The binder covers a patch of flavodoxin from Bacillales where a helix, a loop and a strand lie side by side, presenting hydrophobic side chains among charged ones. All structures and binding effects described here are computed predictions, not measurements.

Target sequence: MALMSYKKNIAIIYASITGNTKELAEIIESEFRKLSIYPVIYQANLFPIERLGTFDAVIVGTYTWGNGTLPREILPVYNGFETQDVSEVVTGVIGTGDSFYPHFCGAVDEFRDMLFVQSRLAATLKVELKPQMADLPRCKRFVESILRCVEKVKK

Starting minibinder, 69 residues: QEERRRLVAEALRLLKSPEFQRAAARAKREGRSAKPYAREIVRESGQPELLPFALLGARFLDSDEVSGE

Backbone model:
């Protein structure tokens, strides 16, 4: 903090099919903006994977494919985290799913476990279907957890 | 660094054991922390250096699963 201005380089990378995960990512972006932090939001297929290690924090937003697995379009991001040195990158995972199925937000769990090992995982957030007003306190807590971890890693 | 990743991966392996998962699920249903069980499984492993990482991982297993109702 003392050696740097209050600039934080944060990416939000999402994959969405019905719009629910995109909406959740936009709510998270809005919570950062309320704190005068301006993340860059990317669709997963447009994100330059080689840049993962350059961010202070990366938030991954994913939906869950029919059998509880990662959707195809988020796989390059997953593989990037597995293969690049992201040990000092703060991470978070957000996602949407349908609790009717036995693997509710299974893609979030899969990303969580990998990021816990590969990076500095700070928070996870699972939302059923379309984000609701009742989810806002959890979104705020998520953003605060990310920022606390960024401060801790930077000293 | 490489040693930290090794310790975190090993702690995660312990937390993914069926014994821990059953205890954590019961604790969650009863509104209790899973941390005492994380301490126990680390103690049984003989690797006390895993404890900070196992406690951290137990926190993520207590995350909310569903919202939007």
């Amino acid at each position: 903090m003392a050696l740097m201005s209050y600039k934080k380089n944060i990416a939000i990378i999402y994959a969405s099919i019905t719009g629910n995960t995109k909406e959740l990512a936009e709510i998270i972006e809005s919570e950062f903006r309320k704190l005068s932090i301006y993340p860059v939001i990317y669709q997963a297929n447009l994100f330059p994977i080689e840049r993962l290690g350059t961010f202070d924090a990366v938030i991954v937003g994913t939906y869950t494919w029919g059998n509880g697995t990662l959707p195809r379009e988020i796989l390059p991001v997953y593989n990037g985290f597995e293969t690049q040195d992201v040990s000092e990158v703060v991470t978070g995972v957000i996602g949407t799913g349908d609790s009717f199925y036995p693997h509710f937000c299974g893609a979030v769990d899969e990303f969580r476990d990998m990021l816990f090992v590969q990076s500095r995982l700070a928070a996870t957030l699972k939302v059923e279907l379309k984000p609701q007003m009742a989810d806002l306190p959890r979104c705020k807590r998520f953003v605060e957890s990310i920022l606390r971890c960024v401060e801790k890693v930077k000293k | 660094q490489e040693e930290r990743r090794r310790l975190v991966a090993e702690a995660l392996r312990l937390l993914k054991s069926p014994e821990f998962q059953r205890a954590a699920a019961r604790a969650k249903r009863e509104g209790r922390s899973a941390k005492p069980y994380a301490r126990e499984i680390v103690r049984e492993s003989g690797q006390p250096e895993l404890l900070p990482f196992a406690l951290l991982g137990a926190r993520f297993l207590d995350s909310d699963e569903v919202s939007g109702e």

At the outset, binder helices 1 and 4 lie against the target helix bearing D113, F116 and V117, while the binder's tail runs past target T124 and E128. Each candidate is made from the current lead, the best design so far, and compared with it. Mutations always refer to the binder.

## Candidate 1: V8F/L56V/F60N

All three original residues touch target F116; V8 also meets V117, and F60 reaches L121, A122 and A123. For this variant, predicted affinity falls far below that of the current lead.

The binder cannot be placed reliably on the target. Disturbing so much hydrophobic contact around F116 is a likely cause, though no single mutation can be blamed.

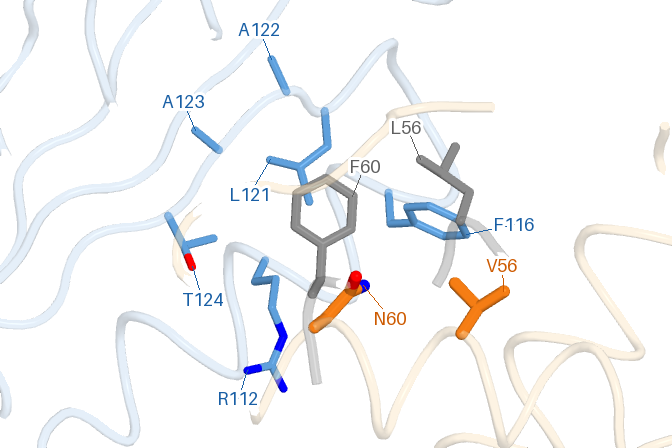
F60N and L56V near target F116 and L121 to T124, with old side chains gray, new ones orange and target residues blue. Each close-up shows one of several predicted models, with close polar atoms joined by dashes; a bond that most other predictions lack is treated as absent in the text.

## Candidate 2: V8L/F53L/E69K

V8 rests on target F116 and V117, F53 grazes F116, and E69 sits near the like-charged target E128. The model says this combination weakens the interface.

No dependable binding arrangement emerges. Reversing the charge at position 69 could in principle relieve repulsion, but any such benefit appears outweighed.

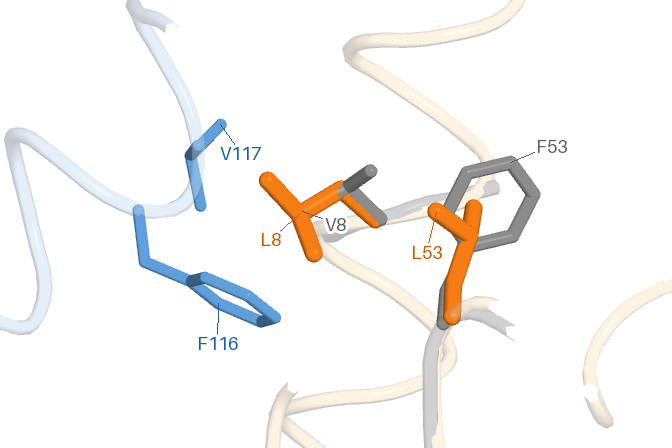
V8L and F53L, overlaid on the earlier pose, beside target F116 and V117.

## Candidate 3: R5H/L12R/L61F

L12 lies against target D113 and F116, whereas R5 only brushes V117 and Q118, and L61 brushes R112. Judged against the current lead, these mutations confer greatly diminished predicted binding.

The new contacts are uncertain. L12R is a plausible culprit because it puts a charge where leucine supplies hydrophobic contact, but it is not tested alone.

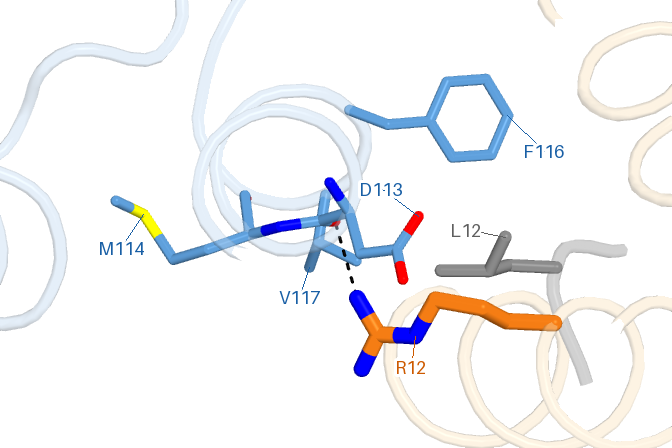
L12R with target D113, M114, F116 and V117.

## Candidate 4: R4K/F53K/E65L

R4 leans on target R120 despite their shared positive charge; F53 and E65 make glancing contact with target F116 and K126, respectively. Together, the mutations are expected to weaken the complex.

The model finds no convincing placement, so the cause is unresolved. A lysine near the hydrophobic F116 may contribute.

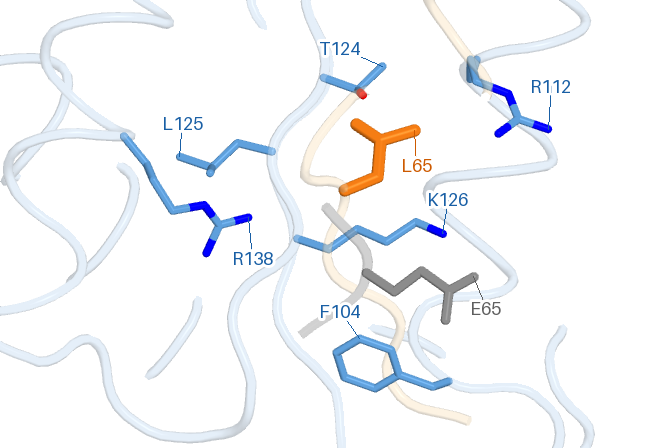
E65L, overlaid on the earlier pose, near target T124, L125, K126 and R138.

## Candidate 5: R4K

Here R4, the neighbour of target R120, changes alone. Assuming the binder acquires R4K, the complex is predicted to be less stable.

Its geometry is uncertain too. Since lysine keeps the charge, arginine's longer reach or flat guanidinium group may be what matters.

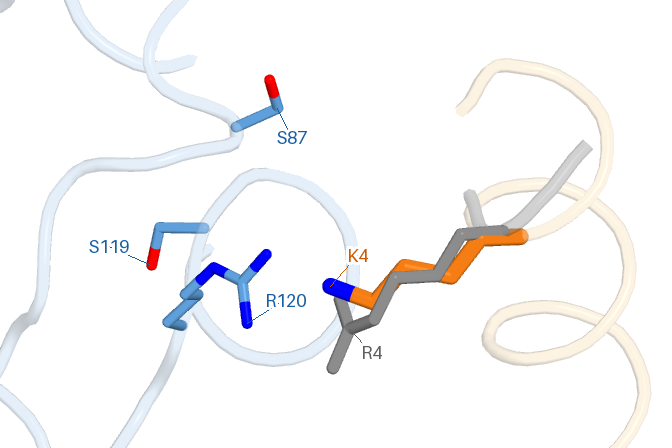
R4K with target S87, S119 and R120.

## Candidate 6: R4W/A9F/K16R

Along helix 1, R4 meets target R120, A9 sits against V117, and K16 forms a salt bridge with D113 close to R112. Predicted affinity after these mutations stands far below that of the current lead.

No trustworthy pose results. Two bulky rings may crowd this helix away from the target, although the altered salt bridge could also matter.

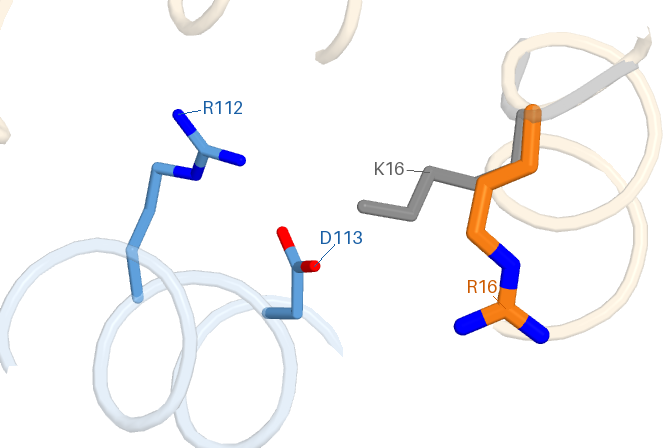
K16R, overlaid on the earlier pose, beside target R112 and D113.

## Candidate 7: G57S

G57, in helix 4, is only just in contact with target F116. With G57S on the binder, computed affinity decreases relative to the current lead.

There are no reliable contacts to explain this. Serine may bring a hydroxyl into the interface without the reach to find a partner.

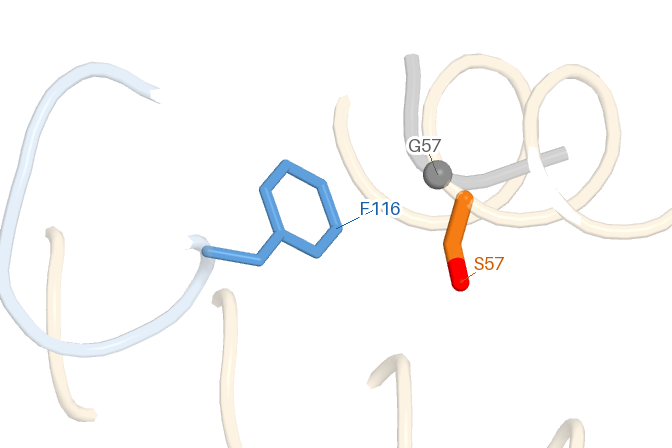
G57S beside target F116.

## Candidate 8: G68E

In the tail, G68 skims target Q132 and D135. The model says G68E leaves the interface about as strong as before, so it is not carried forward.

The glutamate finds no lasting partner. The binder shifts and its E69 no longer sits near target E128, but losing this like-charge pairing brings no evident net gain.

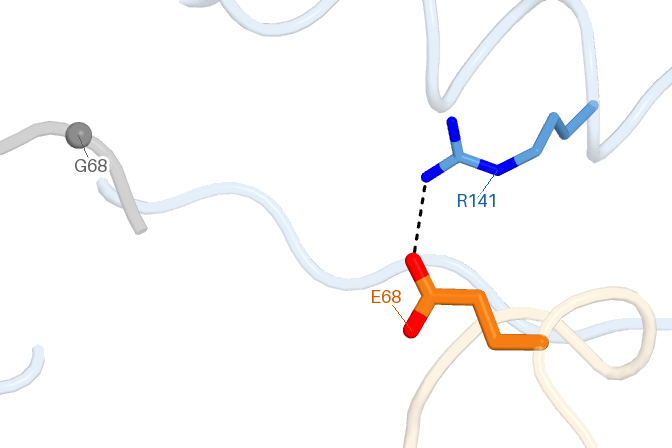
G68E near target R141, with the old binder overlaid on the new pose.

## Candidate 9: S63Y/V66F

S63 hydrogen-bonds to target T124, and V66 nestles against target F104 and E128. Judged against the current lead, the pair confers essentially no change in predicted binding and is not kept.

The pose moves, again parting binder E69 from target E128. Y63 has no consistent contact, and F66 merely grazes target S145. The tail's original contacts seem to contribute little overall.

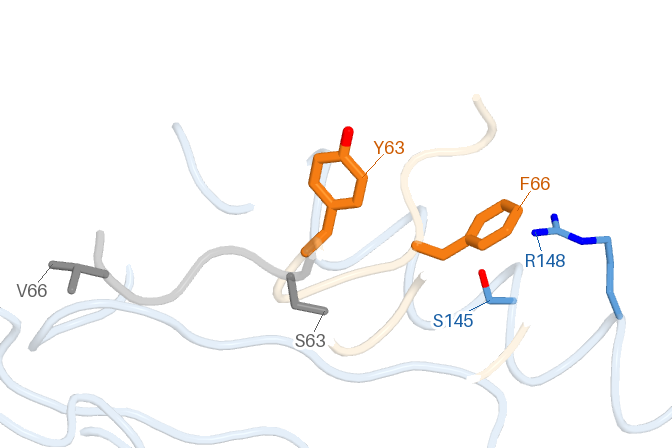
V66F and S63Y with target S145 and R148, the old binder overlaid on the new pose.

## Candidate 10: V8F

V8, seated on target F116 and V117, now changes by itself. V8F is expected to weaken the complex severely.

The binder has no well-defined placement, suggesting that a broad, rigid ring fits poorly here even beside hydrophobic partners. This mutation could suffice to explain candidate 1, without clearing the other two.

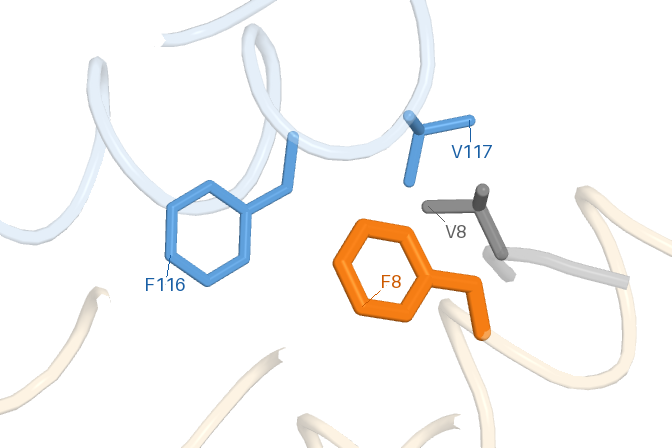
V8F beside target F116 and V117.

## Candidate 11: F53M

F53, in helix 4, has only marginal contact with target F116. If the binder acquires F53M, the modelled complex becomes less stable.

The pose is unreliable, and so faint an original contact does not explain the loss.

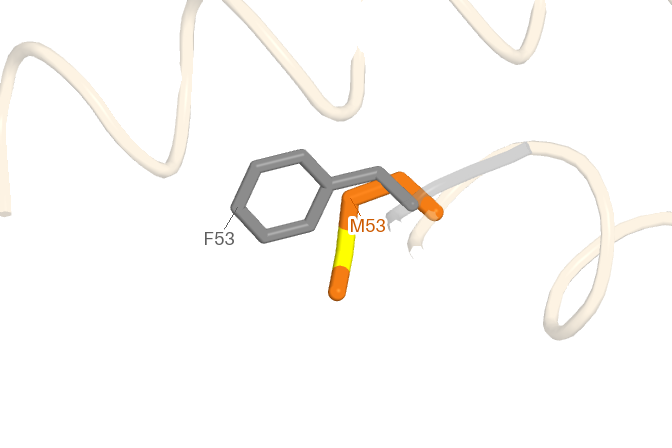
F53M, with no target residue close enough to be drawn.

## Candidate 12: Q1S/V8R

Q1 lightly touches target S87, while V8 lies on F116 and V117. Predicted affinity after Q1S/V8R stands above that of the current lead, and this candidate takes its place.

R8 keeps contact with target F116 and hydrogen-bonds to the backbone of F116 and S119. Binder R4 gains a hydrogen bond to the target S87 backbone, while S1 still only brushes that residue. The contacts point toward V8R, though this pair does not isolate it. Arginine's flexible stem can lie along a ring while its tip reaches the carbonyls exposed at a helix end.

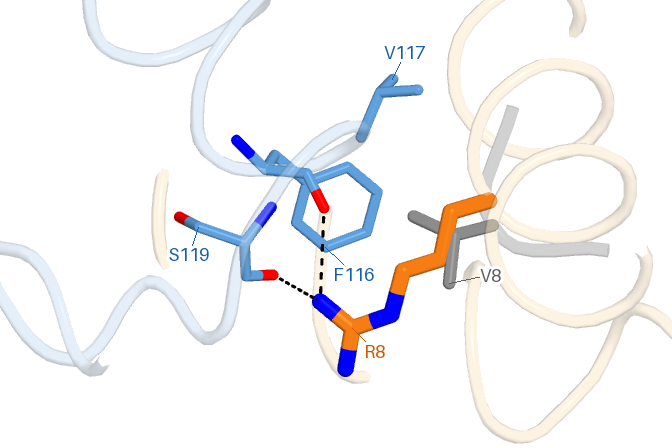
V8R with target F116, V117 and S119.

## Candidate 13: G57H/E65V/S67A

In the current lead, G57 grazes target F116, and neither E65 nor S67 holds a steady contact. This variant's computed affinity increases, making it the current lead.

H57 lies against target F116 and hydrogen-bonds to D113, a span that serine probably cannot manage. V65 settles against target R141 and F142, and A67 skims A122 and S145. Target T124 also gains contact with binder F60 and hydrogen bonds with the backbone of binder D64, while binder K16 is no longer near target R112. Both helix 4 and the tail may contribute.

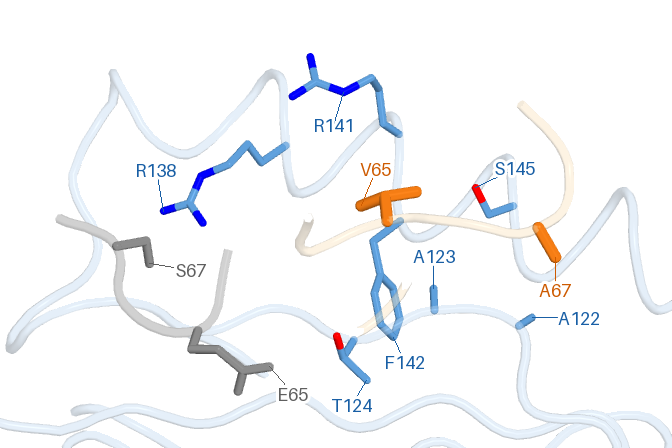
E65V and S67A near target A122, R141, F142 and S145, with the old binder overlaid on the new pose.

## Candidate 14: R8P/L12R/D64E

R8 touches target F116 and bonds to its backbone, and L12 now rests on D113 and V117. D64 hydrogen-bonds to target T124 and forms a salt bridge with R138. The model says these mutations greatly weaken the interface.

No credible pose remains. Proline probably distorts helix 1 as well as removing arginine's hydrogen bond, and L12R again accompanies a large loss. The effect of D64E cannot be separated.

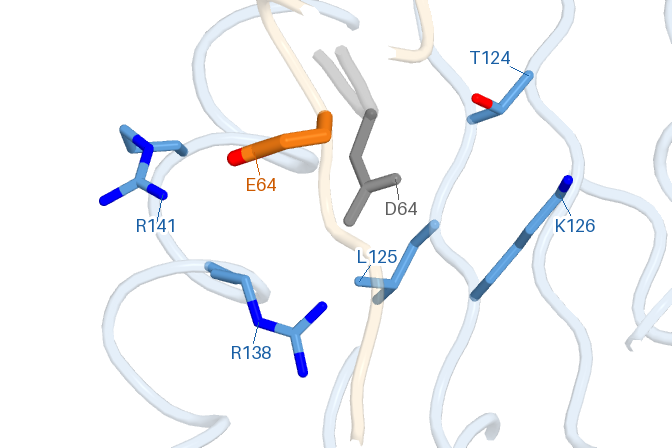
D64E with target T124, L125, K126, R138 and R141.

## Candidate 15: R5H/L12H/V66R

R5 contacts target V117 and hydrogen-bonds to Q118, L12 meets D113 and V117, and V66 brushes A122. Against the current lead, this set confers sharply diminished predicted binding.

H5 keeps V117 but loses the hydrogen bond, H12 retains leucine's neighbours, and R66 only skims target A122 and S145. Binder A9 loses touch with V117. Helix 1 may sit less snugly, perhaps because polar histidine substitutes poorly for leucine.

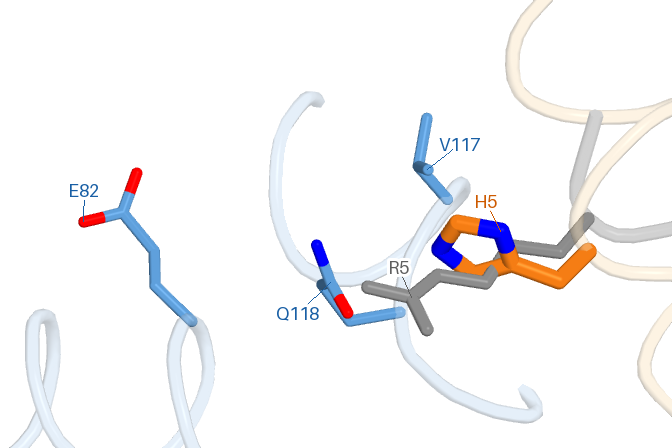
R5H with target E82, V117 and Q118.

## Candidate 16: R8V

This reversion replaces the arginine that lies on target F116 and bonds to its backbone. R8V is expected to weaken the complex, so R8 stays.

Valine touches F116 and V117, but its side chain cannot hydrogen-bond. The tail also adjusts: D64 trades a backbone bond with target T124 for one with L125, which V65 now touches. This single change isolates arginine's advantage, which probably comes from its bond to the target backbone.

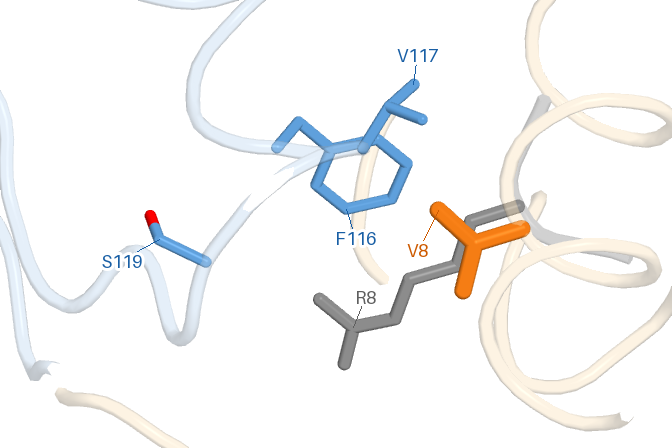
R8V with target F116, V117 and S119.

## Candidate 17: F53A

F53 still makes only glancing contact with target F116. Assuming the binder acquires F53A, the complex is predicted to be more stable, and the mutation is kept.

A53 is equally peripheral. Binder R8 gains contact with target V117, while D64 loses its backbone hydrogen bonds to target T124. These contacts do not clearly explain the gain. A small side chain may let the helices settle in a way methionine does not, although F53M belongs to an earlier background.

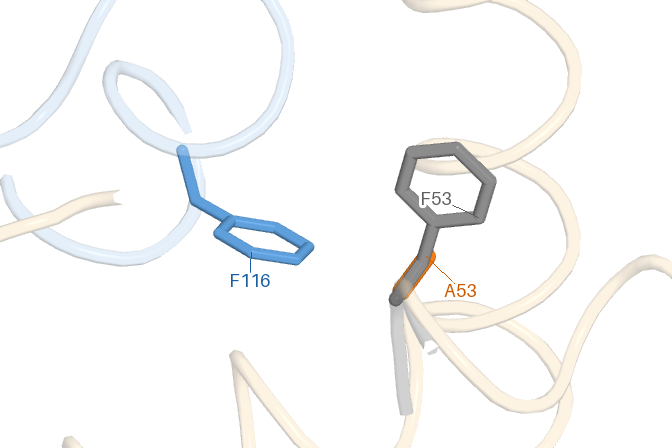
F53A beside target F116.

## What this target wants

The best design is candidate 17, which carries Q1S/V8R/F53A/G57H/E65V/S67A and is predicted to bind far better than the start.

Final sequence: SEERRRLRAEALRLLKSPEFQRAAARAKREGRSAKPYAREIVRESGQPELLPAALLHARFLDSDVVAGE

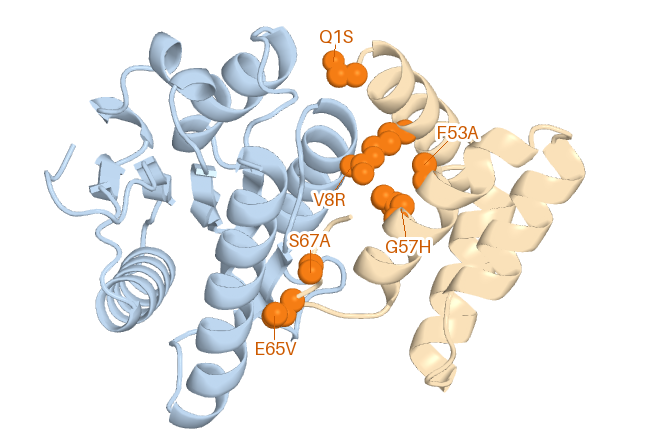
The whole final complex, with the target pale blue, the binder pale orange and side chains that differ from the start as orange spheres.

The predictions favor an interface centred on target D113, F116 and V117, pairing hydrophobic contact with well-placed hydrogen bonds. On binder helix 1, that means arginine at position 8 to reach the F116 backbone, and arginine over lysine at position 4, which joins R5 in bonding to target S87. They also favor keeping the small A9, the hydrophobic L12 and the K16 salt bridge to D113, though these positions change only in combinations.

On helix 4, the favored design sets L56 and H57 against target F116, with histidine also bonding to D113. The aromatic F60 covers target R112 and L121 to T124, and position 53 is small. In the tail, V65 and A67 form backbone hydrogen bonds with target T124 and A122, and the acidic D64 pairs with target R138.

The predictions disfavor phenylalanine at binder position 8 and, in the starting background, serine at 57 and methionine at 53. With less certainty about individual causes, they also argue against proline or added bulky rings on the contact face of helix 1, and against polar replacements for L12 or F60.